Q: What are the two proteins, and how does the starting design sit?

The target, a carrier domain-containing protein from a Verrucomicrobiota bacterium: MNDPENIVAAIYRAVDWINGELPRDRQLIKTTETRLLGSQSVLDSMHLVSLIVTIEREVEDAFGVALTLADERALSMKESPFRSIQSLADYIGILIIDARNG

The starting binder, a nanobody: QVQLQESGGGLVQPGGSLRLSCAASGRIDSNSYLSWFRQAPGKEREFVAVARWTSGSAFYADSVQGRFTVSRDDAKNTVYLQMNSLKPEDTAVYYCAIVEMLPRGPVLFYWGQGTQVTVSS

This is the structural model for those sequences.
Amino acid sequence: MNDPENIVAAIYRAVDWINGELPRDRQLIKTTETRLLGSQSVLDSMHLVSLIVTIEREVEDAFGVALTLADERALSMKESPFRSIQSLADYIGILIIDARNG
Amino acid sequence: QVQLQESGGGLVQPGGSLRLSCAASGRIDSNSYLSWFRQAPGKEREFVAVARWTSGSAFYADSVQGRFTVSRDDAKNTVYLQMNSLKPEDTAVYYCAIVEMLPRGPVLFYWGQGTQVTVSS
Repeated sequence: MNDPENIVAAIYRAVDWINGELPRDRQLIKTTETRLLGSQSVLDSMHLVSLIVTIEREVEDAFGVALTLADERALSMKESPFRSIQSLADYIGILIIDARNG
Repeated sequence: QVQLQESGGGLVQPGGSLRLSCAASGRIDSNSYLSWFRQAPGKEREFVAVARWTSGSAFYADSVQGRFTVSRDDAKNTVYLQMNSLKPEDTAVYYCAIVEMLPRGPVLFYWGQGTQVTVSS
């Protein structure tokens, strides 16, 4: 598995953790198009925060680098990295490159 | 185990400012997150800001971006929420929370008691 696939796998493990605490009709579907923000998202504010926290742990465990998703850099982007699993995975890829070069 | 106490709420006019404090008792794990949530009457609790304890920056809800700022004083074990340019829609009970990620378990939220912020002329 290459880095993009490993990043998505880490996100999916975090989704599995969060889904274990959700009723079935509010569980996230594990696809890269799954929405995390906006009217097409089923996440409430608490579970969004929980997902962010869990993703940071899973990515740190998988890649051996410390990352912060809850970061002002995300706020300067044209579109939120949290709109979908794909956009989040792309953003995490950028953060991993930055952590390795720093 | 961590206990949280918010303070600094009150009545303020639109356009005004308040600073909320959240004093934590007990040890805060370096992997913990600090967060502010708020709950208006008849609505679900919504996040306002979240930051990793060790980070100098925070992620903000769109509705407060540019108006609210999180900061902390490590020596006092205290987190702050500076609220500027307040609007009537900011009226809510504000809660701070410590969010812990267990190595082999769920995310845990430790909530304060809340402090009322009312923005009204």

A: All structures and effects on binding here are computed, not measured in an experiment. Numbering runs sequentially along each chain, without an antibody scheme.

The binder's framework residues F37, F47 and W111, with F109 of CDR3, cover a largely nonpolar target patch around M46 and V49. Its Y33 in CDR1 and M101 and V107 in CDR3 gather around target V53. In CDR2, R52 forms salt bridges with target E56 and E60, while F59 lies against target I52, A70 and F82. Each round makes replacements in the baseline, the best binder so far.

Q: The first round makes F59L and V99M. F59 has those three nonpolar partners, and V99 in CDR3 only grazes target V49 and V53. In what direction, if any, does predicted binding move?

A: Upward, and this becomes the baseline. L59 keeps target A70 and F82 but loses I52, while M99 settles against V49 and V53. The longer methionine may fill space that valine leaves open, though neither replacement is tested alone.

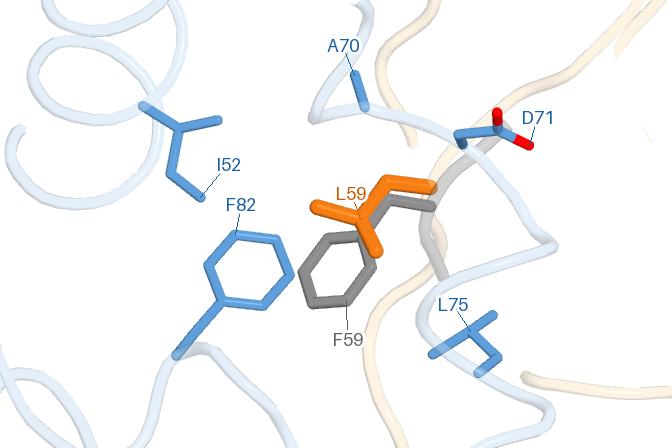
F59L near target I52, A70 and F82, with the old side chain gray, the new one orange and target residues blue. Each close-up shows one of several predicted models, with close polar atoms joined by dashes; only those that persist from model to model count as bonds in the text.

Q: Next come Y33R, A58K and L59F. Y33 touches target V53 and hydrogen-bonds to E56, A58 in CDR2 makes a backbone hydrogen bond with target E72, and L59 touches target A70 and F82. What is the net effect?

A: A predicted net gain, and all three are carried forward. R33 keeps target V53 and forms a salt bridge with E56, K58 retains the backbone bond, and the restored F59 reaches target A70, D71, L75 and F82. Charge pairing and broader ring contact are both plausible contributors.

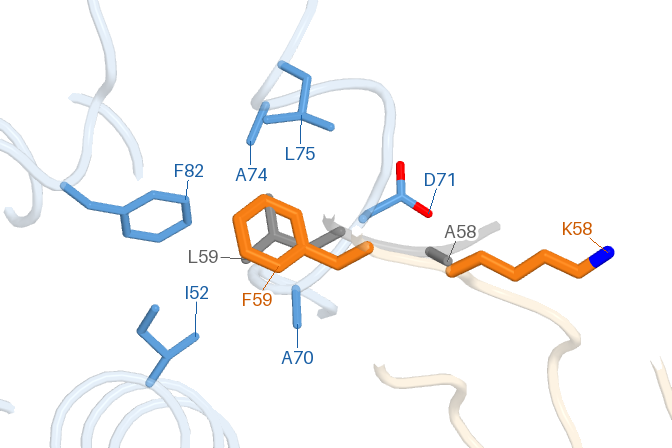
L59F and A58K, with target A70, D71, L75 and F82.

Q: Now S57K, F59R and F109W. S57 in CDR2 touches target T68 and hydrogen-bonds to D71, F59 lies among target A70, D71, L75 and F82, and F109 meets target M46. Do these compromise binding?

A: Yes, severely, in the prediction. W109 adds a hydrogen bond to target S50, but K57 loses D71, R59 loses D71 and L75, and the backbone bond to E72 disappears. A charge probably suits the largely nonpolar site around binder position 59 poorly, though the blame cannot be divided.

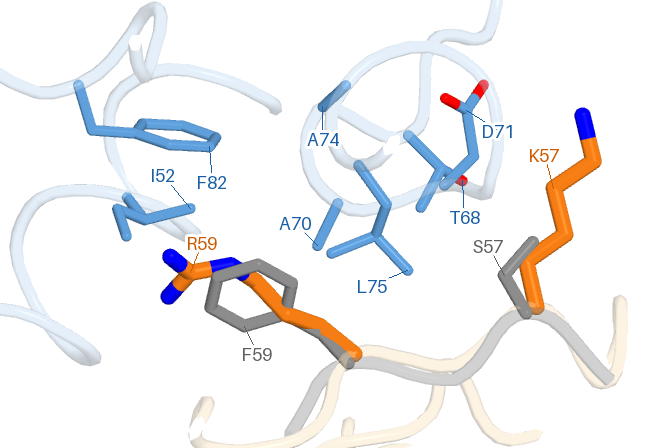
F59R and S57K, with target T68, A70, D71 and F82.

Q: R33K changes the residue paired with target E56, and F59L the ring beside target L75 and F82. How does this variant fare against the baseline?

A: It is predicted to fare worse. K33 keeps the salt bridge, but L59 gives up target L75 and F82 while picking up A74. The binder's R52 also switches from target E60 to E56. Lost ring contact may matter, although leucine was part of the first round's gain.

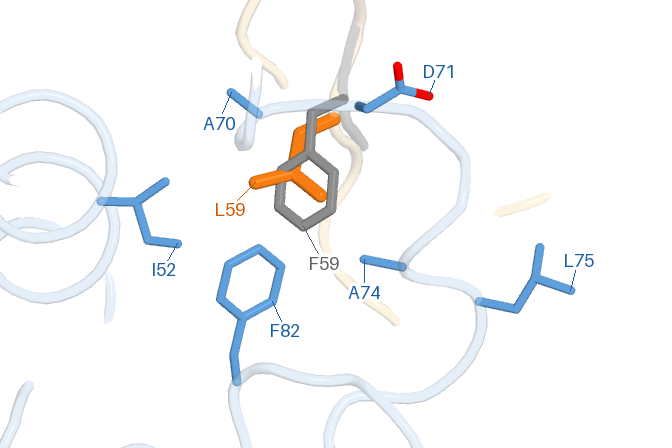
F59L, with target A70, A74, L75 and F82.

Q: Take R33Q, P103G and G105K. R33 pairs with target E56. In CDR3, P103 brushes target R57 and D61, and the G105 backbone hydrogen-bonds to R57. Would the variant bind any differently?

A: Yes, far more weakly by prediction, with no reliable placement on the target. Removing a charge pair, loosening the loop and putting lysine near a target arginine could each contribute, but there are no trustworthy contacts to check.

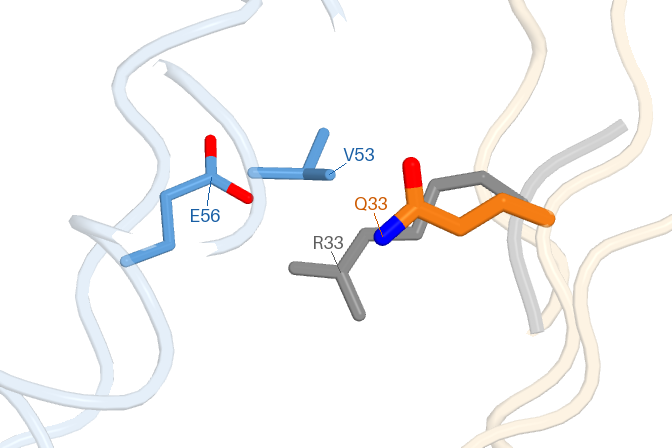
R33Q laid onto the baseline's pose, with target V53 and E56.

Q: K58A and G105H both alter residues that bond through their backbones, to target E72 and R57 respectively. Which way does predicted binding go?

A: Downward. Both backbone bonds survive, but the binder's S57 loses its hydrogen bond to target D71, and its Y60 and V107 leave target E72 and S50. The cost may lie in these neighboring shifts, which contacts gained elsewhere apparently fail to offset.

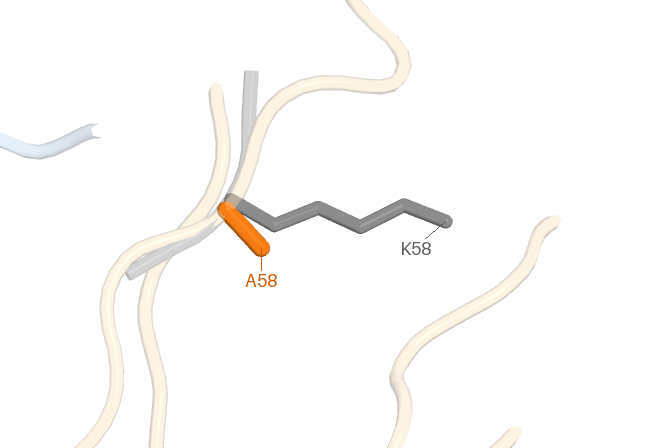
K58A, with no target residue near enough to be drawn.

Q: What is the net effect of G105L alone, at the glycine bonded to target R57?

A: Essentially none is predicted, so the baseline stays. L105 keeps the backbone bond, while the binder's P106 and V107 lose touch with target E21 and S50. Leucine seems to be accommodated without adding anything.

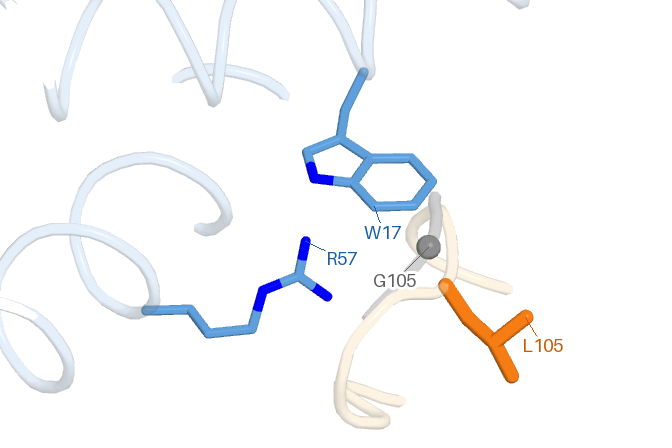
G105L, with target W17 and R57.

Q: P103L replaces the proline that lightly touches target R57 and D61. Does it compromise binding?

A: No, it is a predicted improvement and joins the baseline. L103 only skims target R57, so the contacts do not explain the gain. Releasing proline's backbone constraint may let CDR3 sit more comfortably.

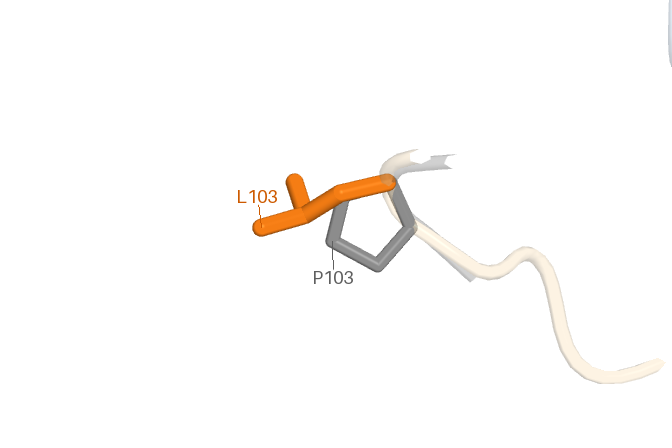
P103L, with no target residue close enough to appear.

Q: How does G105V fare, again at the glycine whose backbone bonds to target R57?

A: Far worse, according to the prediction. V105 touches target W17 but loses the R57 bond, and the binder's V107 leaves target S50. Valine branches right beside the backbone, so it may disfavor a loop shape that leucine can still adopt.

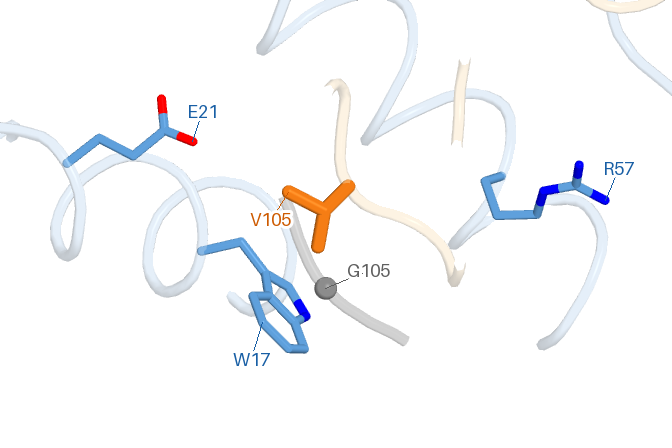
G105V, with target W17, E21 and R57.

Q: The binder's R52 has a salt bridge to target E60 and hydrogen bonds to T68 and the L67 backbone. Would R52Y bind differently?

A: Yes, its predicted binding is much weaker. Y52 hydrogen-bonds to target E56 and rests against T68 and A70, but all three of arginine's bonds are gone. A neutral ring apparently cannot stand in for a positive group with several hydrogen-bond donors.

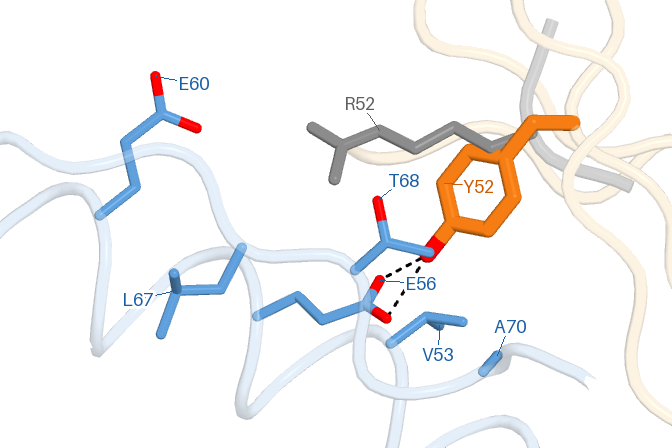
R52Y, with target E56, E60, L67, T68 and A70.

Q: F59W and F109L change the rings lying against target A70, D71, L75 and F82, and against target M46. Where does predicted binding move?

A: Sharply downward. W59 trades target D71 and L75 for V49 and I52, and L109 finds no lasting partner. Tryptophan may be too bulky to sit as phenylalanine does, or leucine too short to reach M46; the pair does not separate these possibilities.

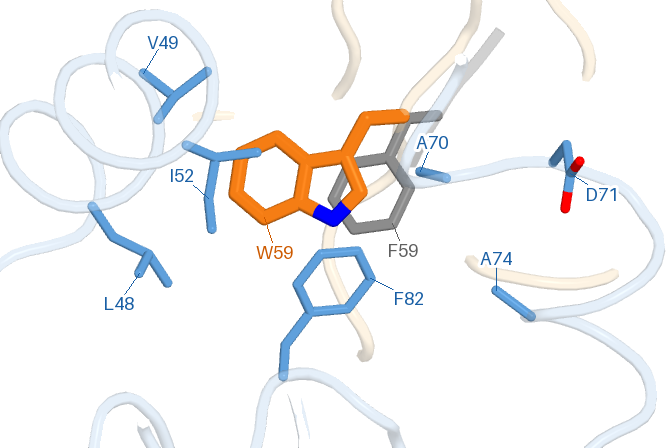
F59W, with target V49, I52, A70 and F82.

Q: Now S57K with V107T. S57 touches target T68 and hydrogen-bonds to D71, and V107 lies against target S50. What is the net effect?

A: A predicted net loss, even though K57 forms a salt bridge with target D71. T107 makes only faint contacts around target S50 and V53. An exposed charge pair may be worth less than serine's short hydrogen bond, or the more polar threonine may fit poorly.

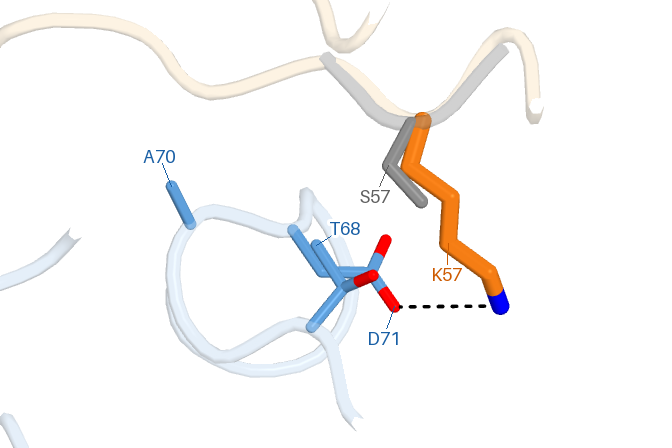
S57K, with target T68, A70 and D71.

Q: Does G105F, at the glycine bonded to target R57, compromise binding?

A: Yes, the prediction is worse. The backbone bond remains and no contacts change, so they offer no explanation. The ring may burden the loop without finding a partner.

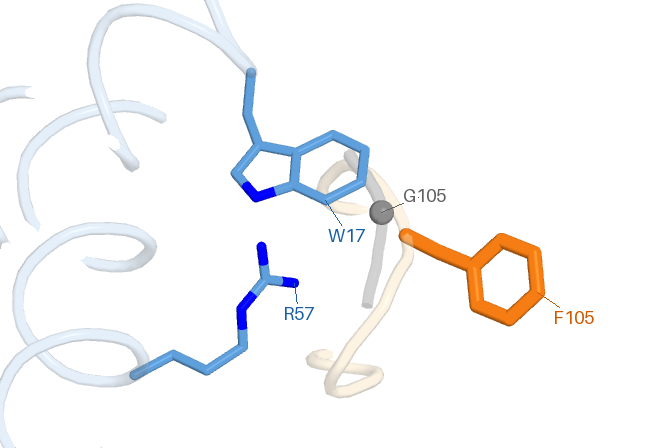
G105F, with target W17 and R57.

Q: R33F replaces the partner of target V53 and E56, and R104H a CDR3 residue that grazes target W17 and R57. How does the pair fare?

A: Much worse, as modelled. F33 keeps target V53 but cannot form the salt bridge, and H104 has no stable contact. The binder's R52 picks up target E56 while losing its bonds to L67 and T68, and binder S57 loses its bond to target D71. This suggests that R33 helps keep the polar network arranged, though R104H may share the blame.

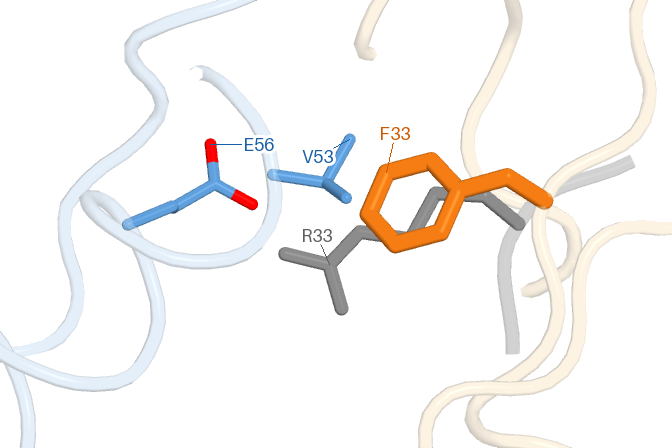
R33F, with target V53 and E56.

Q: Consider R52M, L103F and G105E. R52 bonds to target E60, L67 and T68, L103 skims target R57, and G105 bonds to that same arginine. Is binding any different?

A: Yes, it is predicted to be far weaker, and no dependable complex emerges. Methionine lacks arginine's charge and hydrogen-bond donors, a likely cost, but the two CDR3 replacements could matter too.

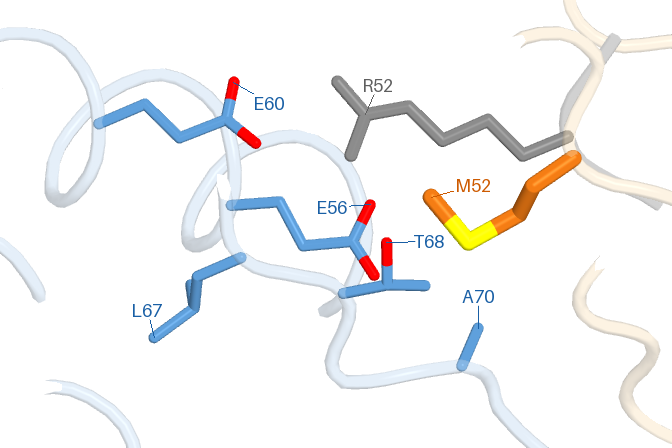
R52M laid onto the baseline's pose, with target E56, E60, L67 and T68.

Q: S57T changes the serine bonded to target D71, and R104N the arginine brushing target W17 and R57. In what direction does predicted binding move?

A: Steeply downward. N104 rests against target W17, but T57 loses the D71 bond and only brushes T68 and A70. Threonine's extra methyl may push its hydroxyl out of position, although its effect is not isolated.

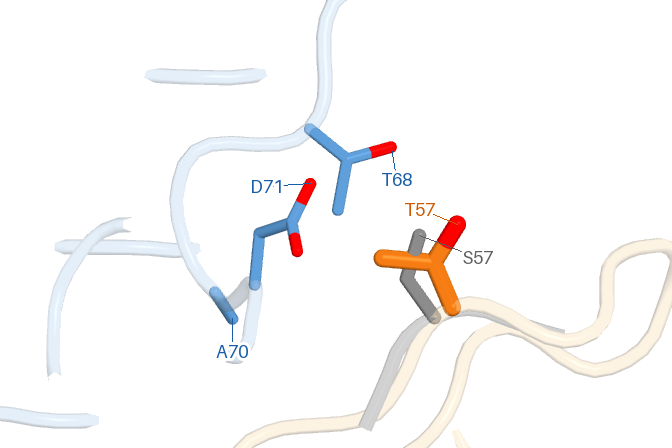
S57T, with target T68, A70 and D71.

Q: Then S57N, L103W and P106L. S57 bonds to target D71, L103 is at the fringe of target R57, and P106 in CDR3 lies against target W17 and E21. What is the net effect?

A: A large predicted loss, with the binder's position left uncertain. Asparagine may not fit where serine does, and added bulk with the loss of a proline may reshape CDR3.

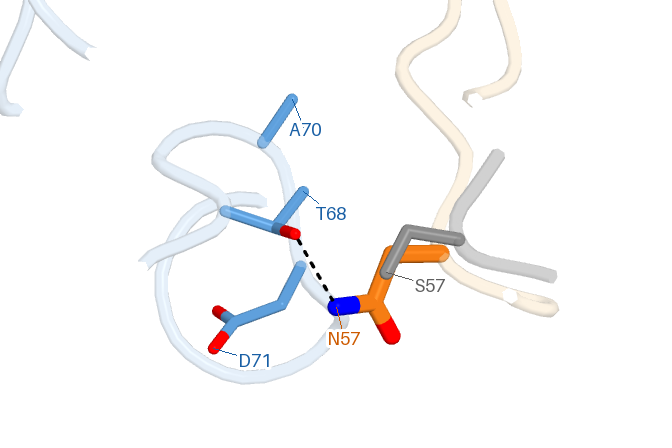
S57N laid onto the baseline's pose, with target T68, A70 and D71.

Q: What about S57K, M99Y and M101L? S57 bonds to target D71, M99 touches target V49, and M101 spans target V53 and R57. Do they compromise binding?

A: Yes, heavily, by prediction, and no convincing arrangement is found. Flexible methionines may follow the target's helix better than a ring or branched chain, but S57K also appears in two other losing variants.

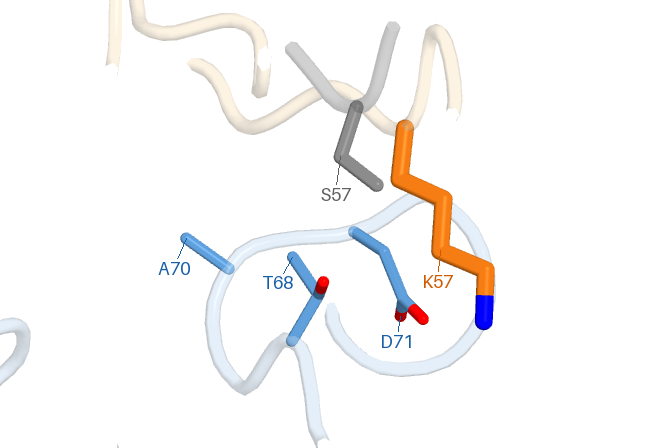
S57K laid onto the baseline's pose, with target T68, A70 and D71.

Q: How does R52L fare, replacing the arginine bonded to target E60, L67 and T68?

A: Far worse in the prediction: this one replacement leaves the binder without a credible docking position. Together with the tyrosine and methionine variants, it suggests that the site depends on arginine's charge and hydrogen bonds.

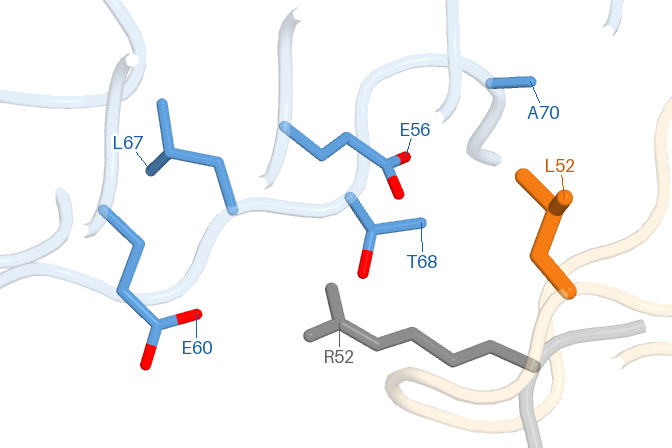
R52L laid onto the baseline's pose, with target E56, E60, L67 and T68.

Q: Which design is best overall?

A: The baseline established by P103L. It differs from the start by Y33R, V99M, A58K and P103L, with F59 restored. Its interface is confidently modelled, and its predicted binding is far better than the starting design's.

Its sequence: QVQLQESGGGLVQPGGSLRLSCAASGRIDSNSRLSWFRQAPGKEREFVAVARWTSGSKFYADSVQGRFTVSRDDAKNTVYLQMNSLKPEDTAVYYCAIMEMLLRGPVLFYWGQGTQVTVSS

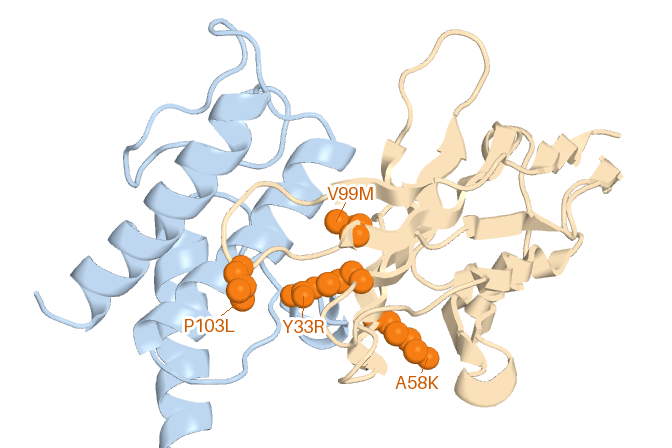
The whole final complex, with the target pale blue, the binder pale orange and side chains that differ from the start as orange spheres.

Q: What does this target want from a binder?

A: The predictions favor positive charge facing its acidic E56 and E60, supplied by the binder's R33 and R52. The evidence is clearest for R52, where even single replacements are very costly.

They also favor nonpolar cover for target M46, V49 and V53, provided by binder F37, F47, M99, M101, F109 and W111, though the framework positions go untested. In CDR2, the preferred arrangement is a small serine at 57 bonded to target D71, the backbone of 58 bonded to target E72, and phenylalanine at 59 against target A70, L75 and F82. In CDR3, leucine beats proline at 103, and 105 does best with glycine or leucine, keeping its backbone bond to target R57.

The predictions argue against neutral residues at binder position 52 and valine or phenylalanine at 105. Less certainly, since these come only in combinations, they disfavor losing the charge at 33, enlarging 57, or putting arginine or tryptophan at 59. A new salt bridge or hydrogen bond is no guarantee of better predicted binding when existing contacts are given up along the way.